Interviewer: How can a small helical protein fit a site that mixes greasy aromatic side chains with loops of exposed polar backbone? That is the problem posed by the pyrroline-5-carboxylate reductase catalytic N-terminal domain-containing protein from the Bacteroidota/Chlorobiota group.

The target is: MNIAIIGAGNIGGALAQGWAKSGHRIFFGVKDPAAFTSDALLAQYETITAHTIPEAAQAADLIVVSVPAKAVIDVANQLGQVSGKYIIETTNGSLGTSDFPNAVAALKAITGCPDVIKCFNSTGYENLLNPSYQGEGIDMFMAGNSHEAKEATRLLALELGCSECYDLGDDTRIPLVEQLAFVWTTLAFGSKLGRNIALKVLQR

The starting 80-residue minibinder is: MSIYDRLFEHVKQYDATPDEYFEIIMDFLSNNGLAGLPDDIVDEMRKYFKENFDKFLASDEGMKSVLVDLVDMALNYIFV

Predicted starting complex, target first:
């Protein structure tokens, strides 16, 4: 699959590596491709390349948004109209002074894409790079209106090494998925367990 | 209530110096899962707060905006 990753920070870099190992082609969408500082990934993986945001989006079947939340509206404007593609929204935080209730809503409204899924926001980048704890994959959680986009998102989570990606419901459940990020930070930092923890659904 | 709303309601009850306000904010973040930030990130947050203190005091909207930015600086360090 051709995957655009908008934002080459820690989360974007972790997802790029994991999916490149699985045989996907990764198109980083960045503000200045010529000044792109993740040269090690481009050197290590021939299937990872850097582009402007519009170029990366045009090349991709699926677009991942992994920028700071306050940059989402600017990214959405640069994406322009998105048709026949899925968008995965991974951010935590405020959109700044916007009227949109969340990043998924902003992306839908600005790009016209109906297939926008919230996912990959509930853990630190270390867990996306190495999602295994003593032979057990971590769990991931998503929400969104599009069943086809959620199926694609779930398969991508499994390819990273997650044991499951739980569908928590439609767009109205996005606040629930956002709160899982605060559960994780509360445990990692508030309870001082550190960043090497992850969420897991235990079943009998 | 969101962490942003809870922080605003918590901070709004004080009348303090810039340094006192910053410590109140950081203590709140520490108790709400955003503890243990590196000194350089805390220094950036402190600088931002002091540079925007007039806005912070000017209105409820200004106060909310500055508090939102401080929470997001912590979240960006953690996740981005």
């Amino acid at each position: 699959m051709n995957i655009a990753i908008i934002g080459a920070g820690n989360i974007g870099g972790a997802l790029a590596q994991g999916w490149a190992k699985s045989g996907h082609r990764i198109f980083f969408g960045v503000k200045d491709p010529a000044a792109f500082t993740s040269d090690a990934l481009l050197a290590q993986y021939e299937t990872i390349t850097a582009h402007t945001i519009p170029e990366a989006a045009q090349a991709a079947d699926l677009i991942v948004v992994s920028v700071p939340a306050k940059a989402v509206i600017d990214v959405a404007n640069q994406l322009g109209q998105v048709s026949g593609k899925y968008i995965i929204e991974t951010t935590n935080g405020s959109l700044g002074t916007s009227d949109f209730p969340n990043a998924v809503a902003a992306l839908k409204a600005i790009t016209g894409c109906p297939d926008v899924i919230k996912c990959f926001n509930s853990t630190g980048y270390e867990n996306l790079l190495n999602p295994s704890y003593q032979g057990e994959g971590i769990d991931m959680f998503m929400a969104g209106n599009s069943h086809e986009a959620k199926e694609a998102t779930r398969l991508l989570a499994l390819e990273l090494g997650c044991s499951e990606c739980y569908d928590l419901g439609d767009d109205t459940r996005i606040p629930l998925v956002e709160q899982l990020a605060f559960v994780w930070t509360t445990l990692a930092f508030g309870s001082k367990l550190g960043r090497n923890i992850a969420l897991k659904v235990l079943q009998r | 209530m969101s962490i942003y709303d809870r922080l605003f309601e918590h901070v709004k009850q004080y009348d303090a110096t810039p340094d006192e306000y910053f410590e109140i904010i950081m203590d709140f973040l520490s108790n709400n899962g955003l503890a243990g930030l590196p000194d350089d990130i805390v220094d950036e947050m402190r600088k931002y707060f002091k540079e925007n203190f007039d806005k912070f005091l000017a209105s409820d909207e200004g106060m909310k905006s500055v508090l939102v930015d401080l929470v997001d600086m912590a979240l960006n360090y953690i996740f981005v």

Designer: Every structure and binding effect here is a model's presumably sensible estimate, not a measurement. All swaps are in the binder, and each step is compared with the current lead, the best design so far.

Interviewer: What comes of asparagine 32 to histidine, leucine 34 to glutamine and aspartate 72 to glutamate?

Designer: They are predicted to weaken binding greatly. Asp72 originally hydrogen-bonds to the backbone of target Ser94, while the other two only graze the target. The variant cannot be placed reliably, so the cause is unclear.

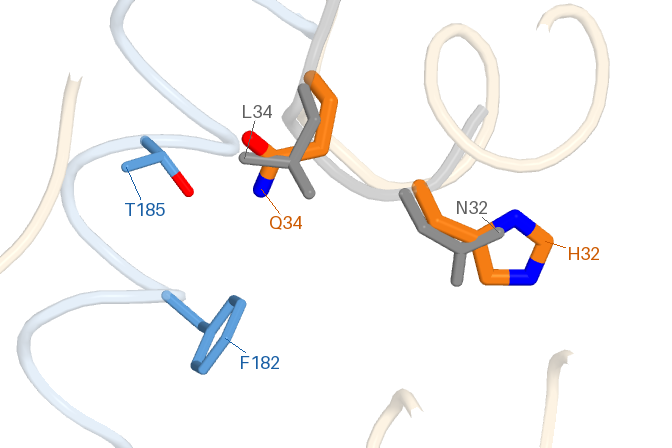
Asparagine 32 to histidine and leucine 34 to glutamine, overlaid on the earlier pose near target Phe182 and Thr185, with old side chains gray, new orange and target blue. Each close-up shows one of several predicted models, with close polar atoms joined by dashes; the description keeps to bonds found in a majority of the models.

Interviewer: And glycine 33 to arginine, leucine 34 to serine and asparagine 76 to tyrosine?

Designer: That variant badly underperforms in silico. In the lead, Gly33's backbone bonds to target Thr185 and Asn76 rests against target Pro68. Afterward, no dependable arrangement emerges.

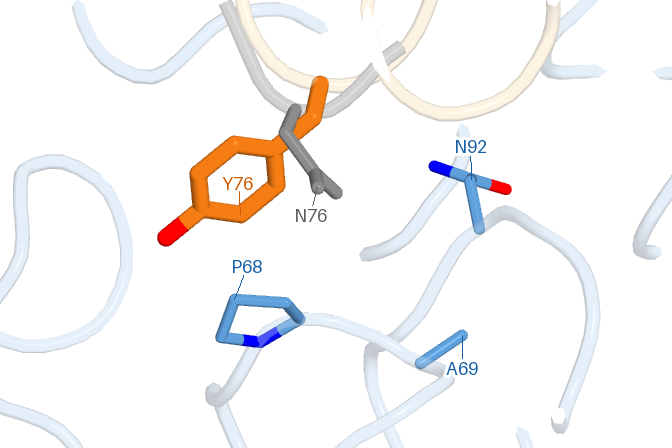
Asparagine 76 to tyrosine, overlaid on the earlier pose near target Pro68.

Interviewer: Valine 68 to histidine, asparagine 76 to aspartate and valine 80 to leucine?

Designer: This is expected to be a much stronger binder, and becomes the current lead. His68 hydrogen-bonds to target Ser94, which valine only brushes. Leu80 adds contact with target Val67 and another backbone bond to target Asn10, while Asp76 loosens against target Pro68. No swap can take sole credit.

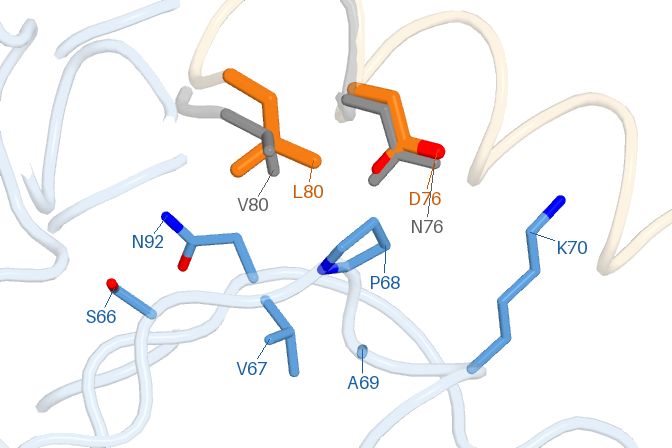
Valine 80 to leucine and asparagine 76 to aspartate, near target Val67, Pro68 and Lys70.

Interviewer: What about glycine 33 to lysine with histidine 68 to threonine?

Designer: By the model, it is far less likely to bind. Both original residues hydrogen-bond to the target, at Thr185 and Ser94 respectively, and the variant has no trustworthy placement.

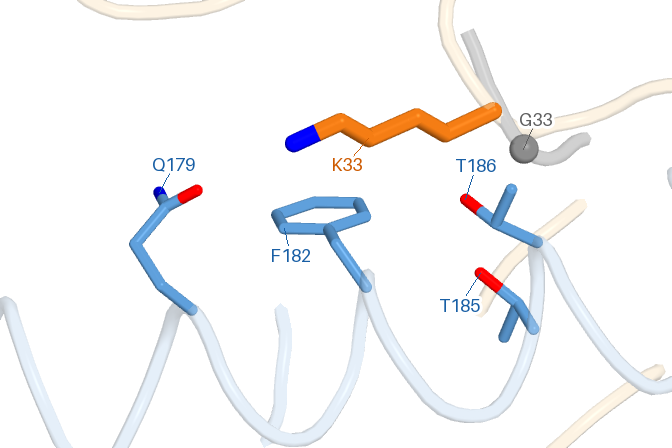
Glycine 33 to lysine, near target Phe182, Thr185 and Thr186.

Interviewer: Lysine 50 to glutamate and aspartate 72 to asparagine?

Designer: The pair is predicted to strengthen binding, and both carry forward. Position 50 makes no lasting contact. Asn72 keeps the backbone bond to target Ser94, though a second bond goes, and binder Asp69 gains a salt bridge to target Lys70. Removing a neighboring negative charge may favor that bridge.

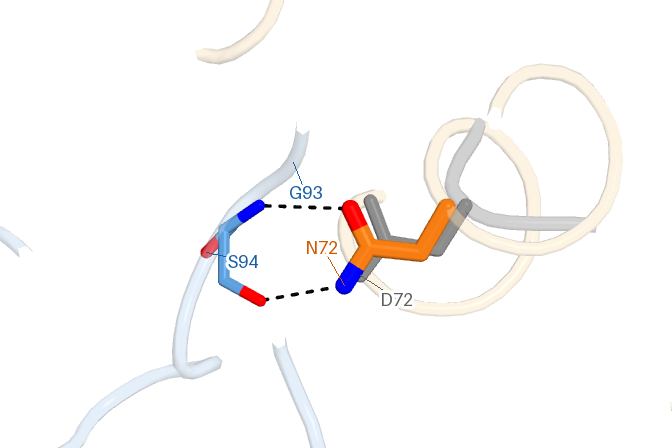
Aspartate 72 to asparagine, beside target Gly93 and Ser94.

Interviewer: And methionine 45 to arginine alone?

Designer: It outperforms the current lead in silico and replaces it. Neither side chain steadily touches the target, so the effect seems indirect. Binder Asn32 gains backbone bonds to target Thr185 and Thr186, and binder Leu34 settles against Thr185, while binder Gly33 loses its bond there.

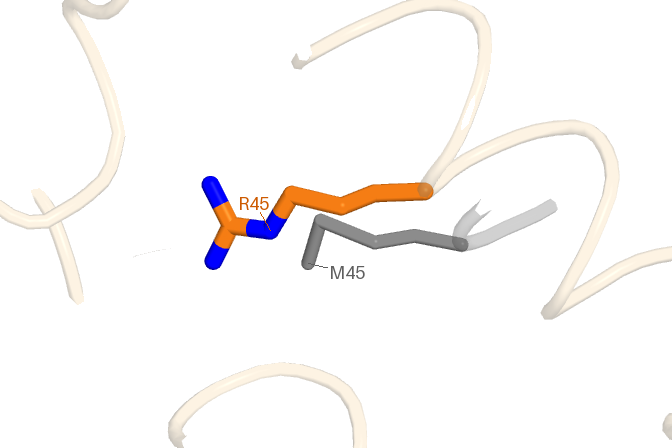
Methionine 45 to arginine, with no target residue close enough to draw.

Interviewer: Leucine 34 to methionine with phenylalanine 79 to serine?

Designer: A much weaker binder is expected, with no reliable pose. Leu34 lies against target Phe182 and Thr185, and Phe79 nestles among target Asn92, Thr123, Ala181, Trp184 and Thr185. Small, polar serine probably cannot fill that pocket.

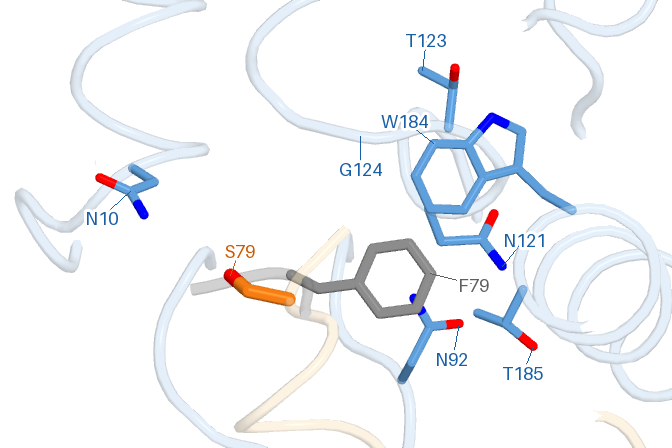
Phenylalanine 79 to serine, near target Asn92, Thr123 and Trp184.

Interviewer: How about asparagine 32 to leucine and phenylalanine 79 to threonine?

Designer: Predicted binding weakens sharply. Leu32 preserves the backbone bonds, but Thr79 trades the ring's packing for a hydrogen bond to target Asn92. Binder Leu37 also leaves target Phe189. Lost nonpolar contact is the likely cost.

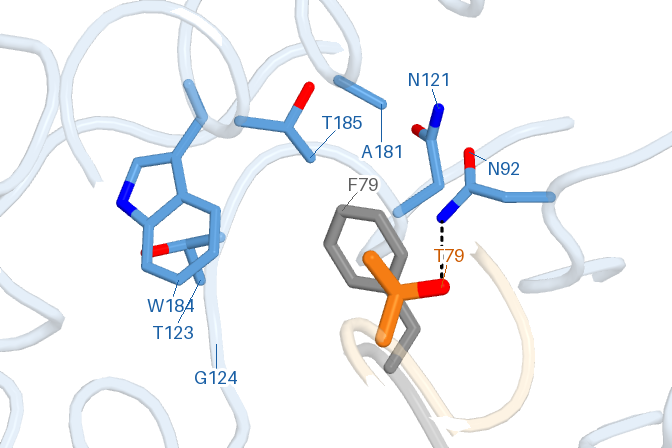
Phenylalanine 79 to threonine, near target Asn92, Ala181 and Trp184.

Interviewer: Tyrosine 4 to leucine, leucine 37 to methionine and asparagine 72 to leucine?

Designer: This step underperforms heavily in silico. Leucine side chains cannot make the hydrogen bonds that Tyr4 and Asn72 offer the backbone of target Ser94, and Leu72 leans on target Lys70 instead. Met37 loses target Phe189, and binder Asn32 loses its backbone bonds.

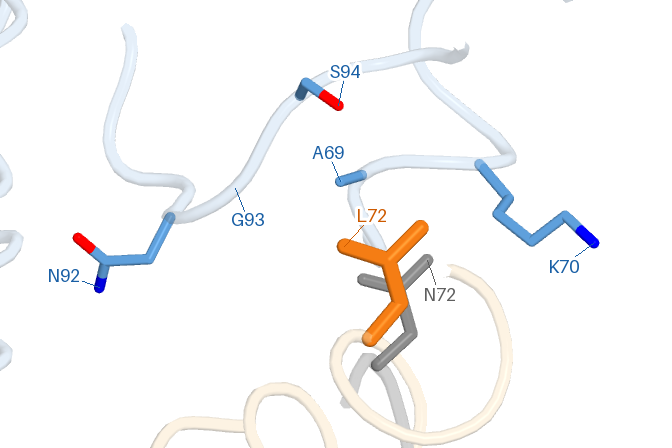
Asparagine 72 to leucine, near target Lys70, Gly93 and Ser94.

Interviewer: Tyrosine 4 to glutamine and leucine 34 to tyrosine?

Designer: The model makes binding much less likely. Gln4 touches target Ser94 without the hydrogen bond. Tyr34 keeps target Phe182 but loses Thr185, and binder Asn32 and Leu75 shed contacts too, perhaps because the bulky ring disturbs the fit.

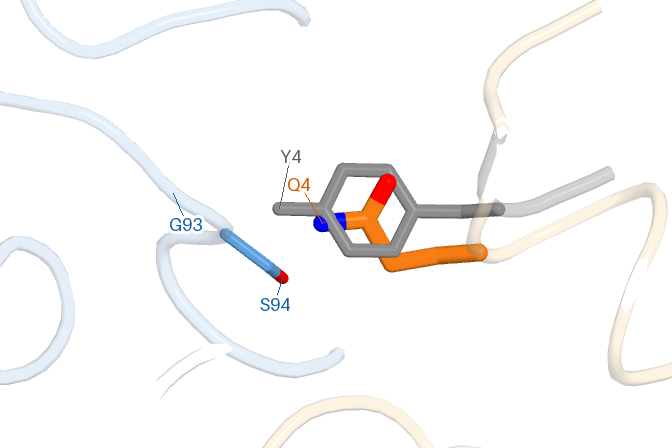
Tyrosine 4 to glutamine, beside target Gly93 and Ser94.

Interviewer: What of methionine 63 to glutamine and asparagine 72 to aspartate?

Designer: Predicted binding is essentially unchanged, so the lead stays. Position 63 has no stable contact either way. Asp72 regains the extra bond to target Ser94 while binder Asp69 loses its salt bridge, possibly an even trade.

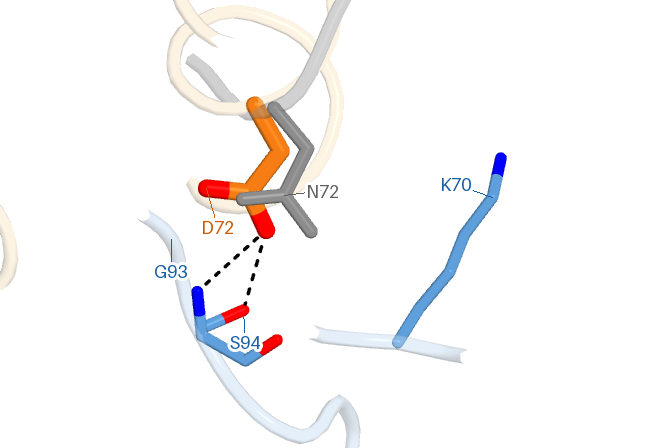
Asparagine 72 to aspartate, near target Lys70 and Ser94.

Interviewer: Glycine 33 to arginine, leucine 75 to asparagine and phenylalanine 79 to leucine?

Designer: Together they are predicted to weaken binding severely. In the lead, Gly33 skims the target, Leu75 covers target Asn92 and Phe182, and Phe79 fills its pocket. Reduced hydrophobic bulk may matter, but the variant's pose is too uncertain to tell.

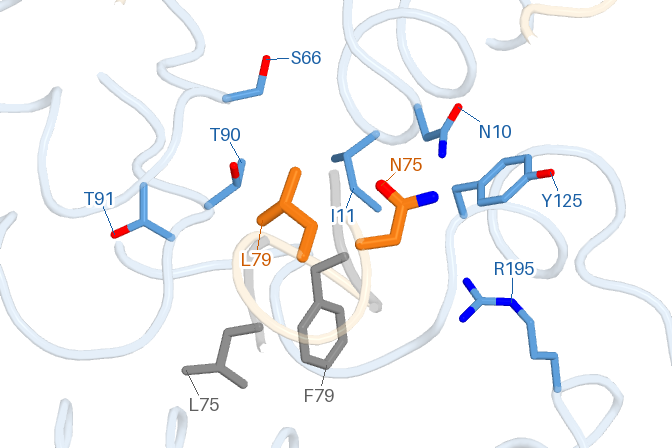
Phenylalanine 79 to leucine and leucine 75 to asparagine, with target Asn10, Ile11 and Tyr125.

Interviewer: And just asparagine 72 to serine?

Designer: That is expected to be a far weaker binder. Serine keeps the bond to the backbone of target Ser94 but no longer presses against Gly93 and Ser94 there, suggesting that the bond alone is insufficient.

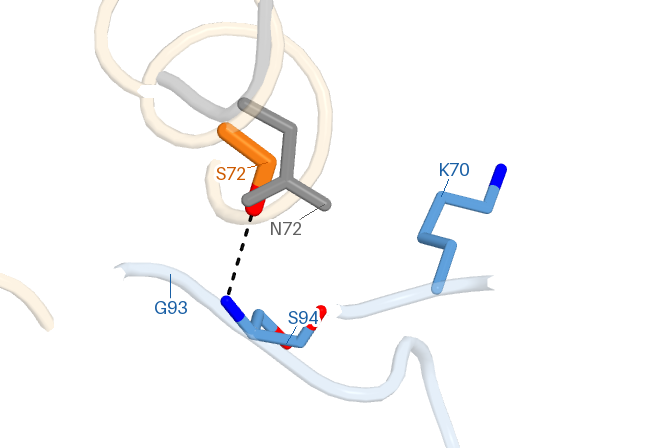
Asparagine 72 to serine, beside target Gly93 and Ser94.

Interviewer: Leucine 37 to isoleucine?

Designer: It underperforms by a wide margin in silico. Contact with target Phe189 disappears, as do binder Asn32's backbone bonds and binder Leu34's contact with target Thr185, although binder Gly33 bonds again. Isoleucine is just as greasy but branches nearer the backbone, so shape probably matters.

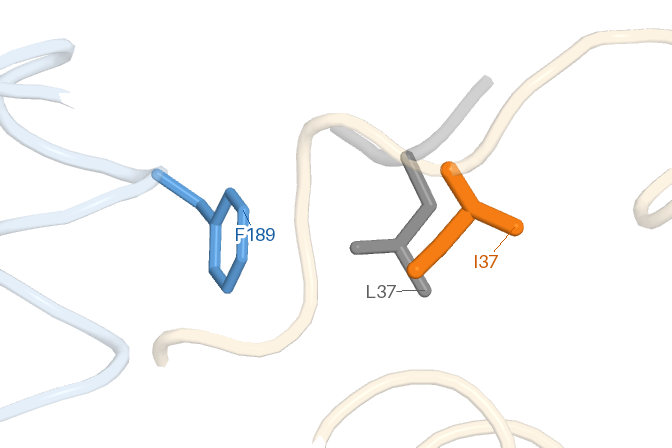
Leucine 37 to isoleucine, near target Phe189.

Interviewer: Histidine 68 to valine with leucine 80 to isoleucine?

Designer: By the model, binding is about equally likely, and neither swap is kept. Val68 still touches target Ser94, and Ile80 still covers target Val67 and Pro68. Each loses a hydrogen bond, apparently at little cost.

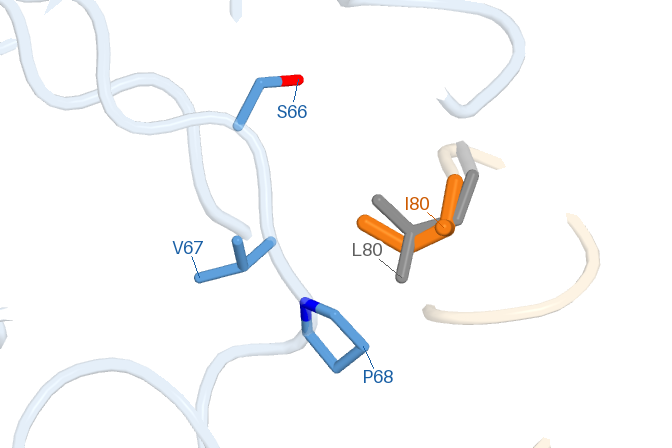
Leucine 80 to isoleucine, beside target Val67 and Pro68.

Interviewer: Serine 59 to threonine?

Designer: It roughly ties in silico, leaving the lead in place. Neither residue at this loop position makes steady contact with the target.

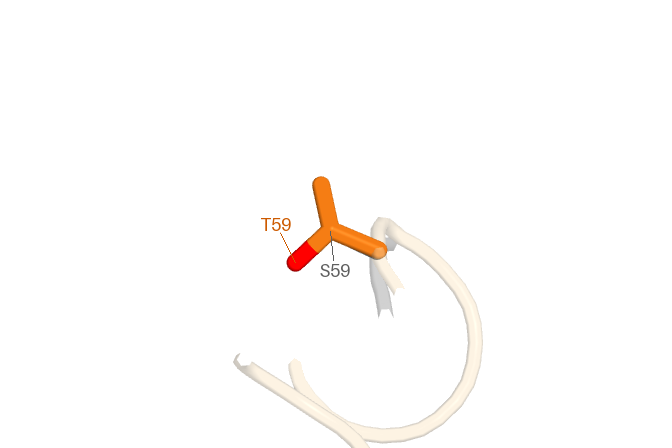
Serine 59 to threonine, with no target residue close enough to draw.

Interviewer: What does leucine 37 to lysine do?

Designer: It is predicted to weaken binding, though less drastically than isoleucine. Contact with target Phe189 goes again, along with binder Asn32's bond to target Thr186. The neighboring contacts with target Thr185 survive, which may soften the loss.

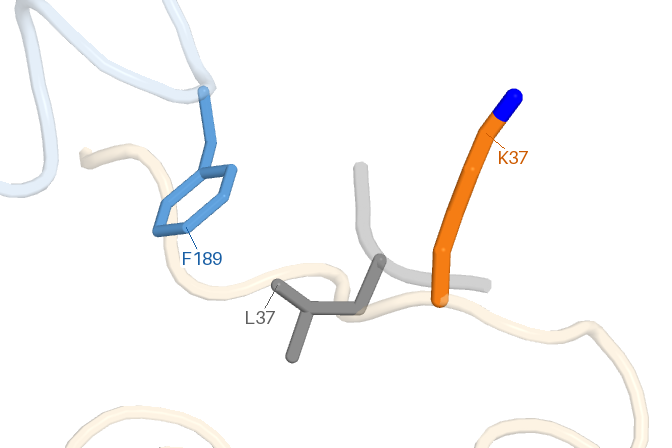
Leucine 37 to lysine, near target Phe189.

Interviewer: Tyrosine 4 to asparagine, aspartate 69 to leucine and phenylalanine 79 to tyrosine?

Designer: The model expects a much weaker binder. Tyr79 keeps the pocket contacts and adds a bond to the backbone of target Ala181. However, Asn4 hardly reaches target Ser94, Leu69 forfeits the salt bridge, and binder Asn32 loses its bond to target Thr186. Tyrosine's own effect at 79 remains unknown.

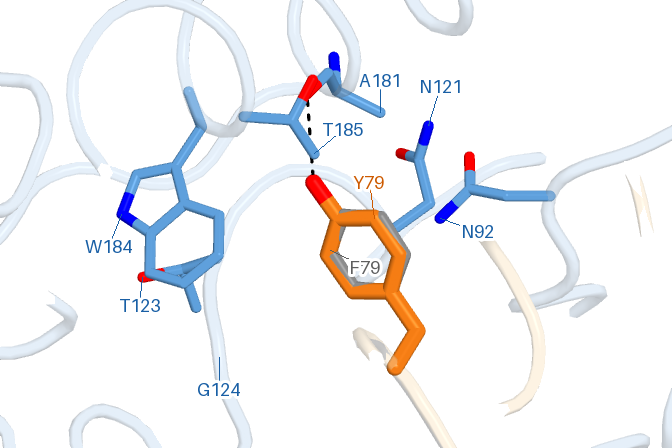
Phenylalanine 79 to tyrosine, near target Thr123, Ala181 and Trp184.

Interviewer: Which design comes out best overall?

Designer: The one carrying Arg45, Glu50, His68, Asn72, Asp76 and Leu80. It has a confidently modelled interface and is predicted to bind far more strongly than the start.

Its sequence is: MSIYDRLFEHVKQYDATPDEYFEIIMDFLSNNGLAGLPDDIVDERRKYFEENFDKFLASDEGMKSVLHDLVNMALDYIFL

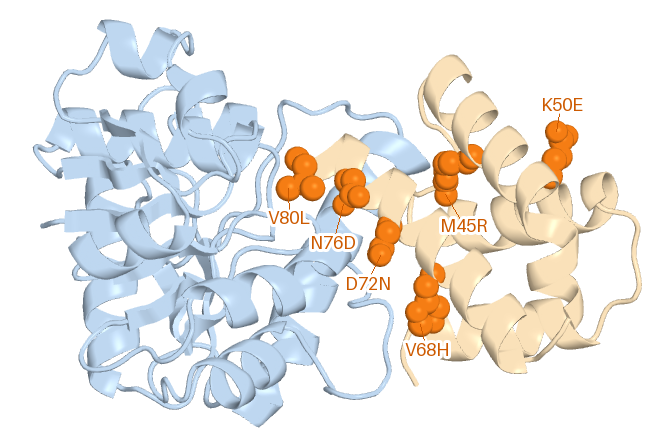
The final complex, target pale blue and binder pale orange, with side chains that differ from the start as orange spheres.

Interviewer: So what does this target want from a binder?

Designer: The predictions favor well-shaped nonpolar side chains along the target helix bearing Phe182, Thr185 and Phe189. On the binder, that means Phe79's ring in the pocket, supported by Ile3, Leu34, Leu37, Leu75 and Ile78, with backbone bonds from Asn32. Arg45 seems to help indirectly.

At the target's Gly93 and Ser94, they favor side chains that both pack and hydrogen-bond: binder Tyr4, and asparagine or aspartate at 72. Binder Asp69 pairs with target Lys70, while leucine or isoleucine at 80 covers target Val67 and Pro68.

The clearest things to avoid in the binder are serine at 72 and isoleucine or lysine at 37. Shrinking Phe79 or replacing Tyr4, Gly33 or Leu34 also looks unfavorable, although that evidence comes only from combined swaps.